# Side-chain replacements in a nanobody against GTP cyclohydrolase 1 feedback regulatory protein

The target was GTP cyclohydrolase 1 feedback regulatory protein from Neoptera.

Target sequence: MEIPASLLMSSGTYAYVAVKASLHASDSAVFGLNEDEIVALVKRFDNYKKDVINGVLLKAAPIEVVNALGQLGYRVVGTTGEAEIVWTMQRDV

Starting nanobody, numbered sequentially along the chain: EVQLVESGGGLVKPGGSLRLSCAASGFRISDLTVAWFRQAPGKEREFVSAIRKFDVTHYADSVKGRFTISRDNAKNSLYLQMNSLRAEDTAVYYCAAGPIAVSSVRAPENFDYWGQGTLVTVSS

Backbone model:
């Protein structure tokens, strides 16, 4: 089925990020941020110099990070884990 | 009461530059998501650029690399530096403001406050 050109003119994809931490941790790993988002969150929160694969380790509790990501237009679309929790968050691009 | 007032529009030749300004009153620009939209004659209003909390920026593909959004919280003003202008950039440019947590900055319906617009004409 061919999609009409007017519908294809609509932009809309999603960006996803993940926040990983124990609920009461004092730091959080965050994956999937673009460069502008990394710069912004590192300015707001301290980070550890040591990188994680495709991520940043922020000196902030996970709910603080989730709330800051909410202010960037992300919403939680899934969670998993028990001792360590992963919040998967989505925004429109 | 909230007001947004655009200025800086005008006539410019292709390849030229203009800087648009939007003065906000009745609210603090840092408390909202703010954006530029544009509307060419006979077309729908389209997204140009936005700046969110923490100075995170977004751009339409058609302007990326040529336009730069910025804000000055002390002057409560939003700016759009437009370089390498093309005929296709001819439009009325609008300043808009909406909630911090707006999911899509591209959708005009997500913005509650609008200026009256400033005309930019790119012509030889």
């Amino acid at each position: 089925m061919e999609i009409p050109a007017s519908l294809l003119m609509s932009s809309g994809t999603y960006a996803y990020v993940a926040v990983k931490a124990s609920l009461h941790a004092s730091d959080s790993a965050v994956f999937g941020l673009n460069e502008d988002e990394i710069v912004a969150l590192v300015k707001r929160f301290d980070n550890y110099k040591k990188d994680v694969i495709n991520g940043v380790l922020l000196k902030a509790a996970p709910i603080e990070v989730v709330n800051a990501l909410g202010q960037l237009g992300y919403r939680v679309v899934g969670t998993t884990g028990e001792a360590e929790i992963v919040w998967t968050m989505q925004r429109d691009v | 009461e909230v007001q947004l007032v655009e200025s800086g529009g005008g006539l410019v030749k292709p390849g030229g530059s203009l800087r648009l300004s939007c003065a906000a009153s009745g609210f603090r620009i840092s408390d909202l998501t703010v954006a530029w939209f544009r509307q060419a004659p006979g077309k729908e209003r389209e997204f140009v650029s936005a700046i969110r909390k923490f100075d995170v920026t977004h751009y339409a593909d058609s302007v990326k690399g040529r336009f730069t959004i910025s804000r000055d919280n002390a002057k409560n003003s939003l700016y759009l530096q437009m370089n390498s202008l093309r005929a296709e950039d001819t439009a009325v440019y609008y300043c808009a403001a909406g909630p911090i947590a707006v999911s899509s900055v591209r959708a005009p319906e997500n913005f509650d406050y609008w200026g009256q617009g400033t005309l930019v004409t790119v012509s030889s």

All structures and binding effects were computed, so experiments might show something different.

## CDR2 and the target helices

Round 1 made Lys53→Ala in the nanobody's CDR2, where lysine had rested against target Gln71. Applied to the starting design, the replacement was predicted to favor binding, and the variant became the working design. Alanine kept the Gln71 contact, suggesting that the long, charged side chain was unnecessary.

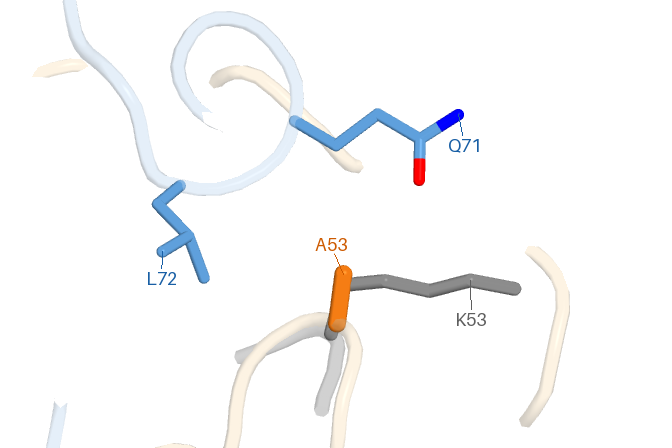
Lys53→Ala beside target Gln71 and Leu72, with the old side chain gray, the new one orange and target residues blue. Here and below, any dashes link polar atoms that lie close in one sampled model; some don't hold up in repeat predictions, and the text doesn't count them.

Round 2 tested Arg52→Val, removing an arginine that lay against target Leu72 and hydrogen-bonded to its backbone. With valine in place, the binder was predicted to fall far short of the working design, and arginine stayed. No reliable pose emerged, possibly because valine has neither arginine's reach nor its side-chain hydrogen-bond donors.

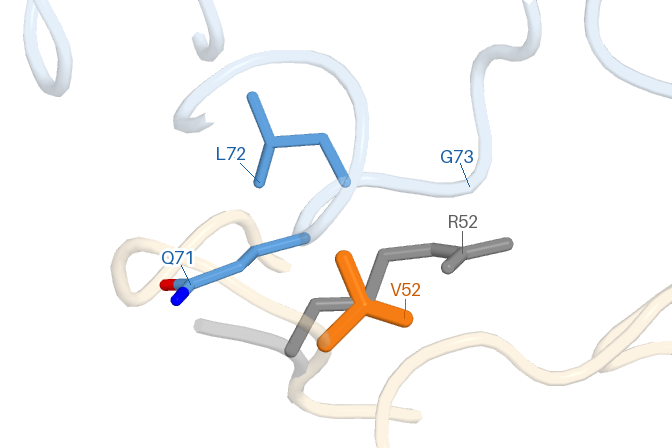
Arg52→Val overlaid on the earlier pose, near target Gln71, Leu72 and Gly73.

Round 3 combined Phe54→Tyr and Val56→Met. Phenylalanine had touched target Leu41, Arg44, Ala68, Gln71 and Leu72, and valine had touched Glu37 and Leu72. The variant was predicted to bind less readily and was dropped. Both new residues reached target Ala40, while tyrosine hydrogen-bonded to Gln71 and lost Leu41. The larger pair may have fitted this partly nonpolar helical surface less well.

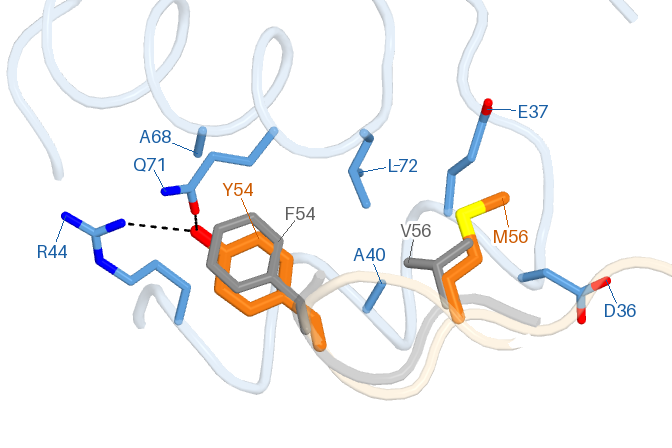
Phe54→Tyr and Val56→Met among target Glu37, Ala40, Arg44, Ala68, Gln71 and Leu72.

## CDR3 around target Asp92

Round 4 introduced Ser103→Lys in CDR3, where serine had hydrogen-bonded to target Arg75 and to the side chain and backbone of Asp92. Predicted binding came out about equal to that of the working design, which kept serine. Lysine lost these bonds but lay against Asp92, and a new backbone hydrogen bond between binder Ala101 and target Arg75 may have compensated.

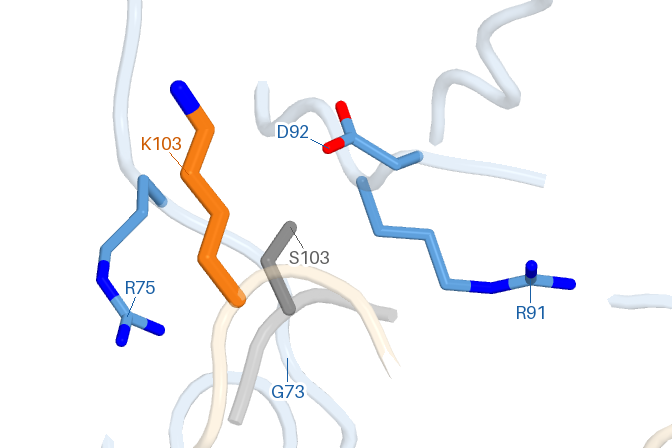
Ser103→Lys near target Gly73, Arg75, Arg91 and Asp92.

Round 5 paired Ala101→Thr with Ala107→Arg. The first alanine had grazed target Gly70, Gln71 and Gly73, while the second had no lasting contact. The variant was predicted to associate more readily, and both replacements were carried forward. Threonine kept the same light contacts, and arginine brushed target Gly12 and Asp92. Binder Ser103 exchanged its bond to the Asp92 side chain for one to the Gly73 backbone. Attraction between arginine and Asp92 may have helped, but neither replacement was tested alone.

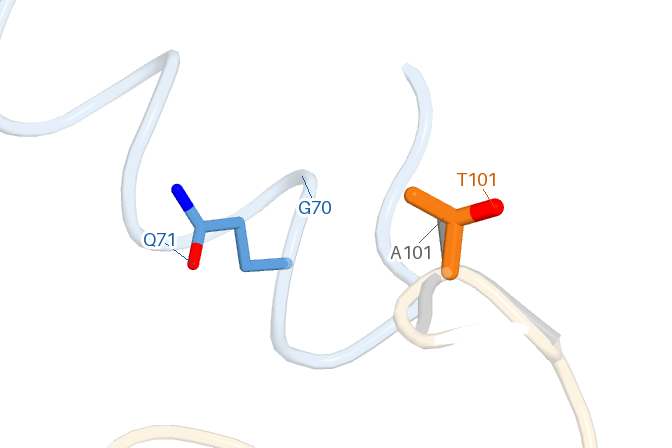
Ala101→Thr beside target Gly70 and Gln71.

Round 6 made Ser103→Asn and Ser104→Trp. Both serines had contacted target Asp92, and Ser103 had bonded to the Gly73 and Asp92 backbones. Following these replacements, the binder was expected to bind much more weakly, and neither was kept. Its placement was uncertain, though tryptophan's bulk might have crowded the target strand.

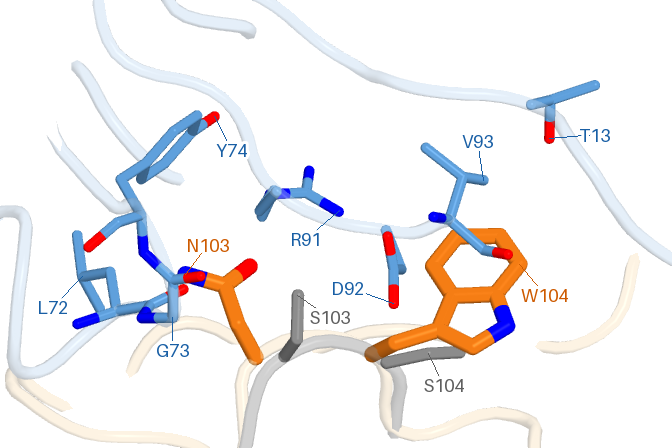
Ser103→Asn and Ser104→Trp overlaid on the earlier pose, near target Gly73, Arg91, Asp92 and Val93.

Round 7 combined Ser103→Asp, at the same backbone-bonding serine, with Arg107→Lys, where arginine had grazed target Gly12 and Asp92. Applied to the working design, the pair was predicted to disfavor binding strongly and was rejected. No dependable pose was obtained, but repulsion between the new aspartate and Asp92 was a plausible cause.

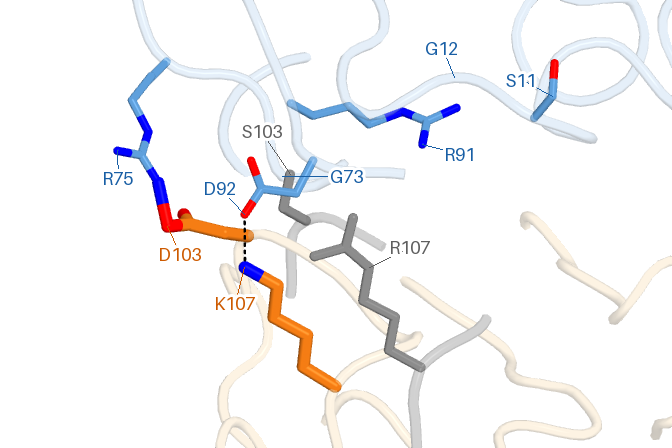
Ser103→Asp and Arg107→Lys near target Gly12, Gly73, Arg75 and Asp92.

## CDR2 and CDR3 around target Gln71 to Gly73

Round 8 tested Ala53→Ser and Val102→Lys. Alanine had sat against target Gln71, and valine had skimmed Gly73. With both in place, the binder was predicted to underperform the working design by a wide margin and was set aside. Serine added hydrogen bonds to the Gln71 side chain and backbone, lysine still only skimmed Gly73, and binder Ser104 lost contact with target Asp92. The new bonds may not have repaid that loss or the cost of removing water from polar groups.

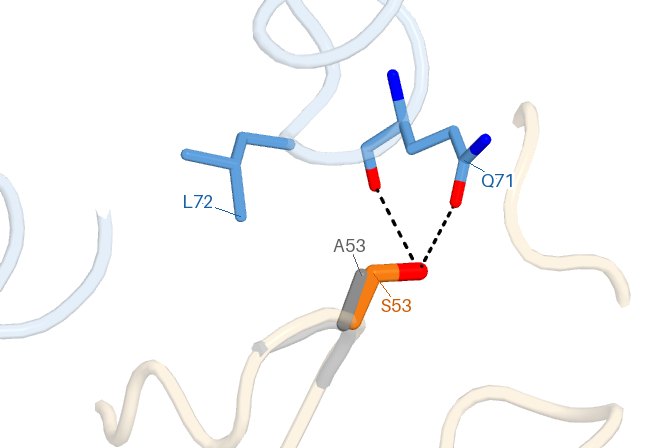
Ala53→Ser beside target Gln71 and Leu72.

Round 9 joined Arg52→Leu, at the residue bonded to the target Leu72 backbone, with Thr101→Val, at a light contact with target Gly70, Gln71 and Gly73. The variant was predicted to bind far less readily and was discarded. It could not be placed reliably. As in round 2, a nonpolar side chain at position 52 probably forfeited the hydrogen bond.

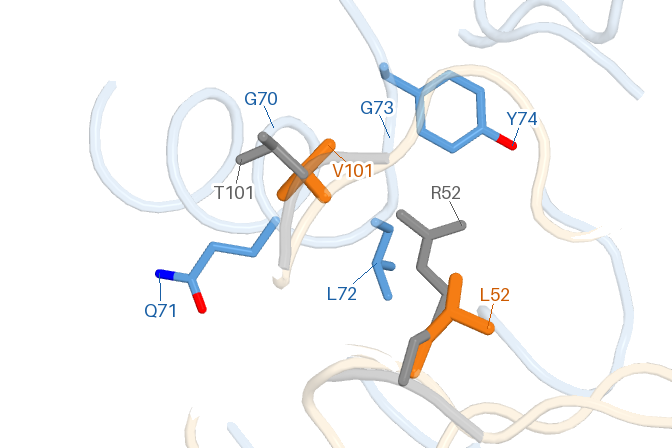
Arg52→Leu and Thr101→Val overlaid on the earlier pose, near target Gly70 through Tyr74.

Round 10 made Val56→Tyr and Ser103→Leu. Valine had touched target Glu37 and Leu72, and serine had bonded to the Gly73 and Asp92 backbones. Computed binding came out much weaker than for the working design, which was retained. Without a trustworthy pose, crowding by tyrosine could not be distinguished from a poor fit of leucine in polar surroundings.

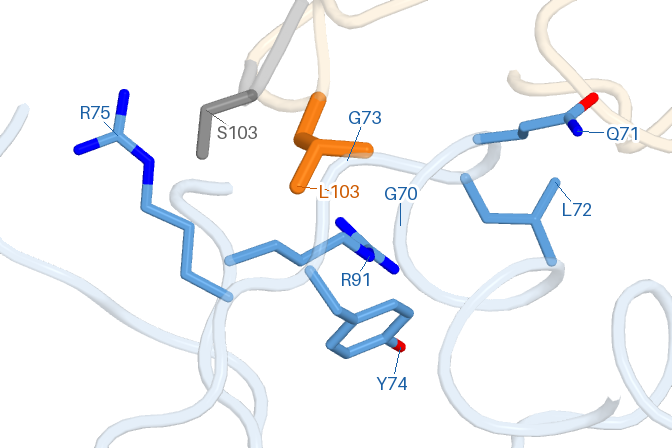
Ser103→Leu overlaid on the earlier pose, near target Gly73, Tyr74, Arg75 and Arg91.

Round 11 introduced Arg52→Phe and Ser104→Val at residues that had contacted target Leu72 and Asp92, respectively. The variant was predicted to associate far less readily and was not adopted. Its contacts were unresolved, but the result was consistent with an aromatic ring being unable to replace arginine's hydrogen bonding.

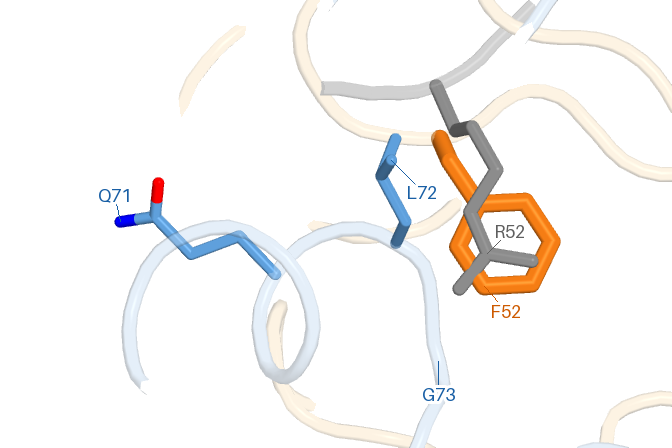
Arg52→Phe beside target Gln71, Leu72 and Gly73.

Round 12 paired Ala53→Leu with Ile100→Val. Alanine had rested on target Gln71, which isoleucine only grazed. Following the replacements, modelled binding was much weaker, and both were dropped. The new residues each lay against Gln71 and binder Thr57 gained a hydrogen bond to target Asp36, but binder Ser103 lost its bond to the target Gly73 backbone. The larger leucine may have shifted how the loops sat.

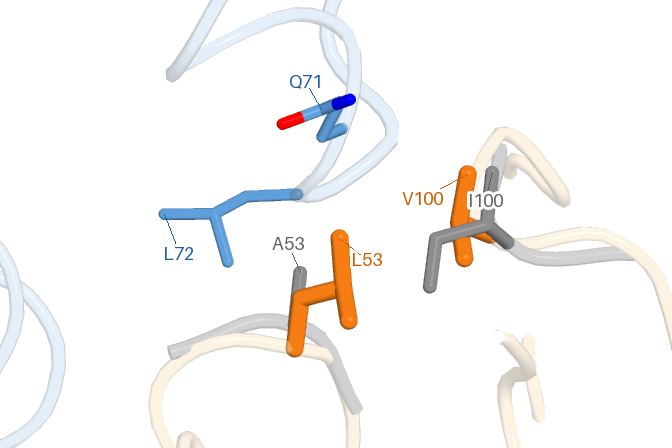
Ala53→Leu and Ile100→Val beside target Gln71 and Leu72.

Round 13 tested Ile100→Thr, at the light contact with target Gln71, together with Ser104→Leu, where serine had met target Asp92. Applied to the working design, they were predicted to disfavor binding heavily and were not kept. No clear pose emerged. As in rounds 6 and 11, a larger hydrophobic residue at position 104 may have suited the charged aspartate poorly.

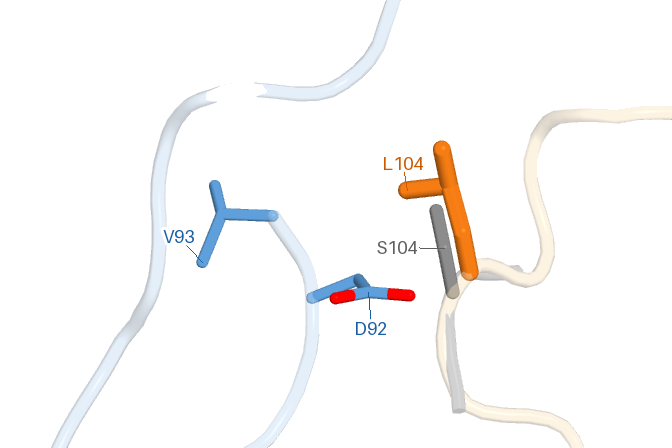
Ser104→Leu beside target Asp92 and Val93.

Round 14 made Arg52→Ile and Arg107→Gln. The first arginine had bonded to the target Leu72 backbone, and the second had brushed Gly12 and Asp92. With both replaced, the binder was predicted to lag far behind the working design and was rejected. Its position was undetermined, but round 2 suggested that losing Arg52 could suffice to explain the decline.

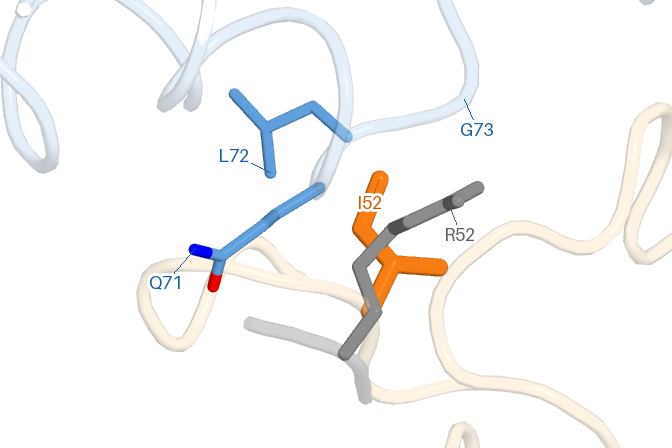
Arg52→Ile overlaid on the earlier pose, near target Gln71, Leu72 and Gly73.

Round 15 combined Arg52→Ala, again at the contact with target Leu72, and Val102→Tyr, where valine had skimmed target Gly73. The variant was expected to bind much less readily and was set aside. It had no reliable pose, plausibly because truncating arginine removed both its packing and its hydrogen bond.

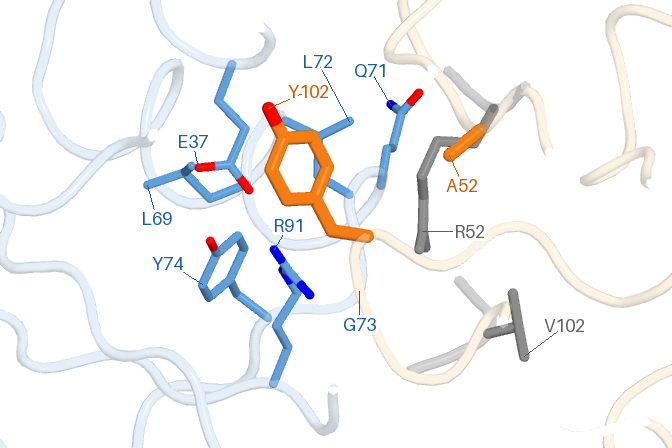
Arg52→Ala and Val102→Tyr overlaid on the earlier pose, near target Glu37, Leu72, Gly73 and Arg91.

Round 16 tested Phe54→His alone, where the phenyl ring had lain against target Arg44, Ala68, Gln71 and Leu72. Predicted binding came out far weaker than for the working design, so phenylalanine remained. The contacts could not be established, but a smaller, more polar ring probably covered Ala68 and Leu72 less effectively.

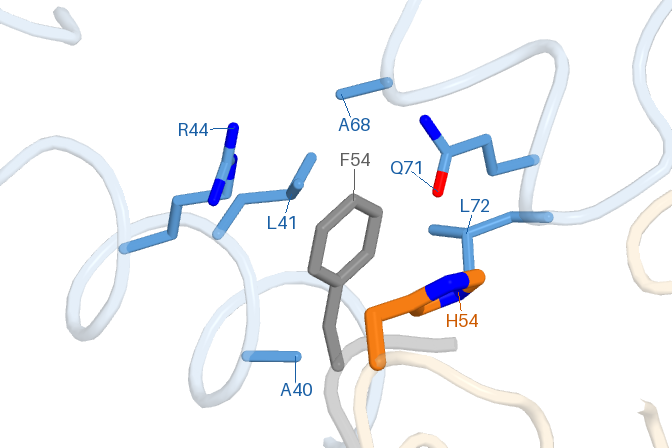
Phe54→His overlaid on the earlier pose, among target Leu41, Arg44, Ala68, Gln71 and Leu72.

## CDR1 and the base of CDR3

Round 17 introduced Leu32→Tyr and Val34→Met in CDR1, where neither residue had persistently touched the target. The variant was predicted to associate more readily and became the working design. The new residues also made no lasting contact, and binder Arg52 now lay near the like-charged target Arg91. These contacts did not explain the gain, although an indirect effect on loop shape was possible.

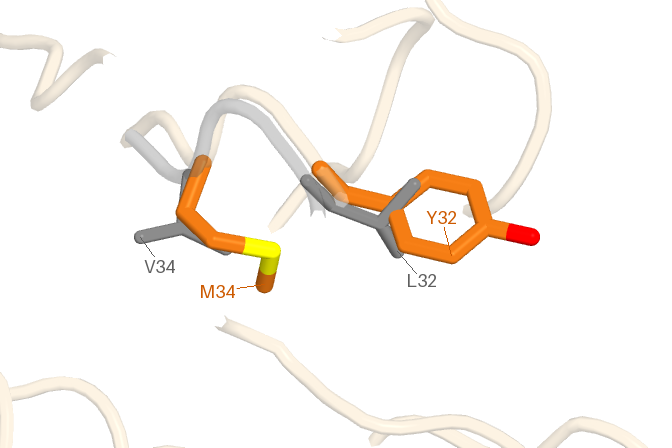
Leu32→Tyr and Val34→Met, with no target residue near enough to draw.

Round 18 made Gly98→Ala at the base of CDR3, where glycine had no stable target contact. Following the replacement, the nanobody was predicted to bind about as strongly as before, and glycine was kept. Alanine likewise made no stable contact, so its methyl group probably mattered little to the interface.

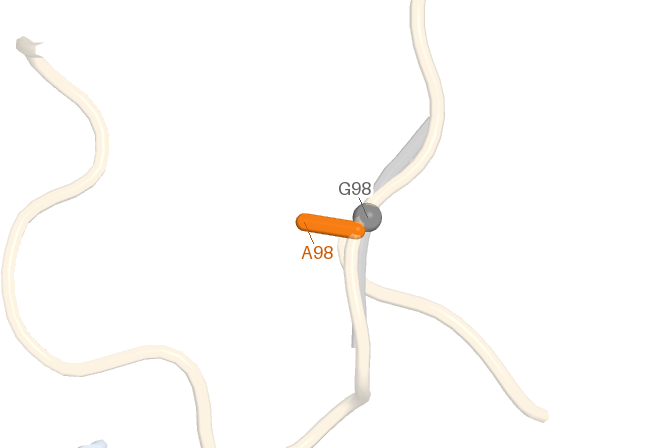
Gly98→Ala, with no target residue near enough to draw.

## The interface as a whole

The best design overall came from round 17 and was predicted to bind far better than the start. It carried Leu32→Tyr, Val34→Met, Lys53→Ala, Ala101→Thr and Ala107→Arg, and its interface was modelled with moderate confidence.

Final nanobody: EVQLVESGGGLVKPGGSLRLSCAASGFRISDYTMAWFRQAPGKEREFVSAIRAFDVTHYADSVKGRFTISRDNAKNSLYLQMNSLRAEDTAVYYCAAGPITVSSVRRPENFDYWGQGTLVTVSS

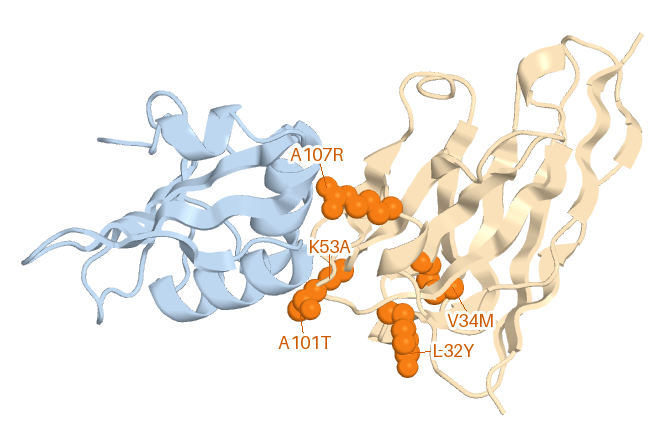
The final complex, with the target pale blue, the binder pale orange and side chains that differ from the start as orange spheres.

In CDR2, the predictions favored arginine at position 52 to bond to the target Leu72 backbone, and phenylalanine at 54 to cover the helical patch of Leu41, Arg44, Ala68, Gln71 and Leu72. A single replacement at either position caused a large predicted loss. Small nonpolar residues fared best alongside them, with alanine at 53 against target Gln71 and valine at 56 against target Glu37 and Leu72.

In CDR3, the predictions favored serines at 103 and 104 against target Asp92, although lysine was tolerated at 103. Binder Arg106, which was never varied, lay against target Val93. The binder pairs Thr101 with Arg107 and Tyr32 with Met34 were also favored, despite little or no direct contact.

The predictions argued most directly against a nonpolar residue at binder position 52 and histidine at 54. On the weaker evidence of paired replacements, they also discouraged serine or leucine at 53, tyrosine at 54, larger residues at 56, aspartate, asparagine or leucine at 103, and hydrophobic residues at 104.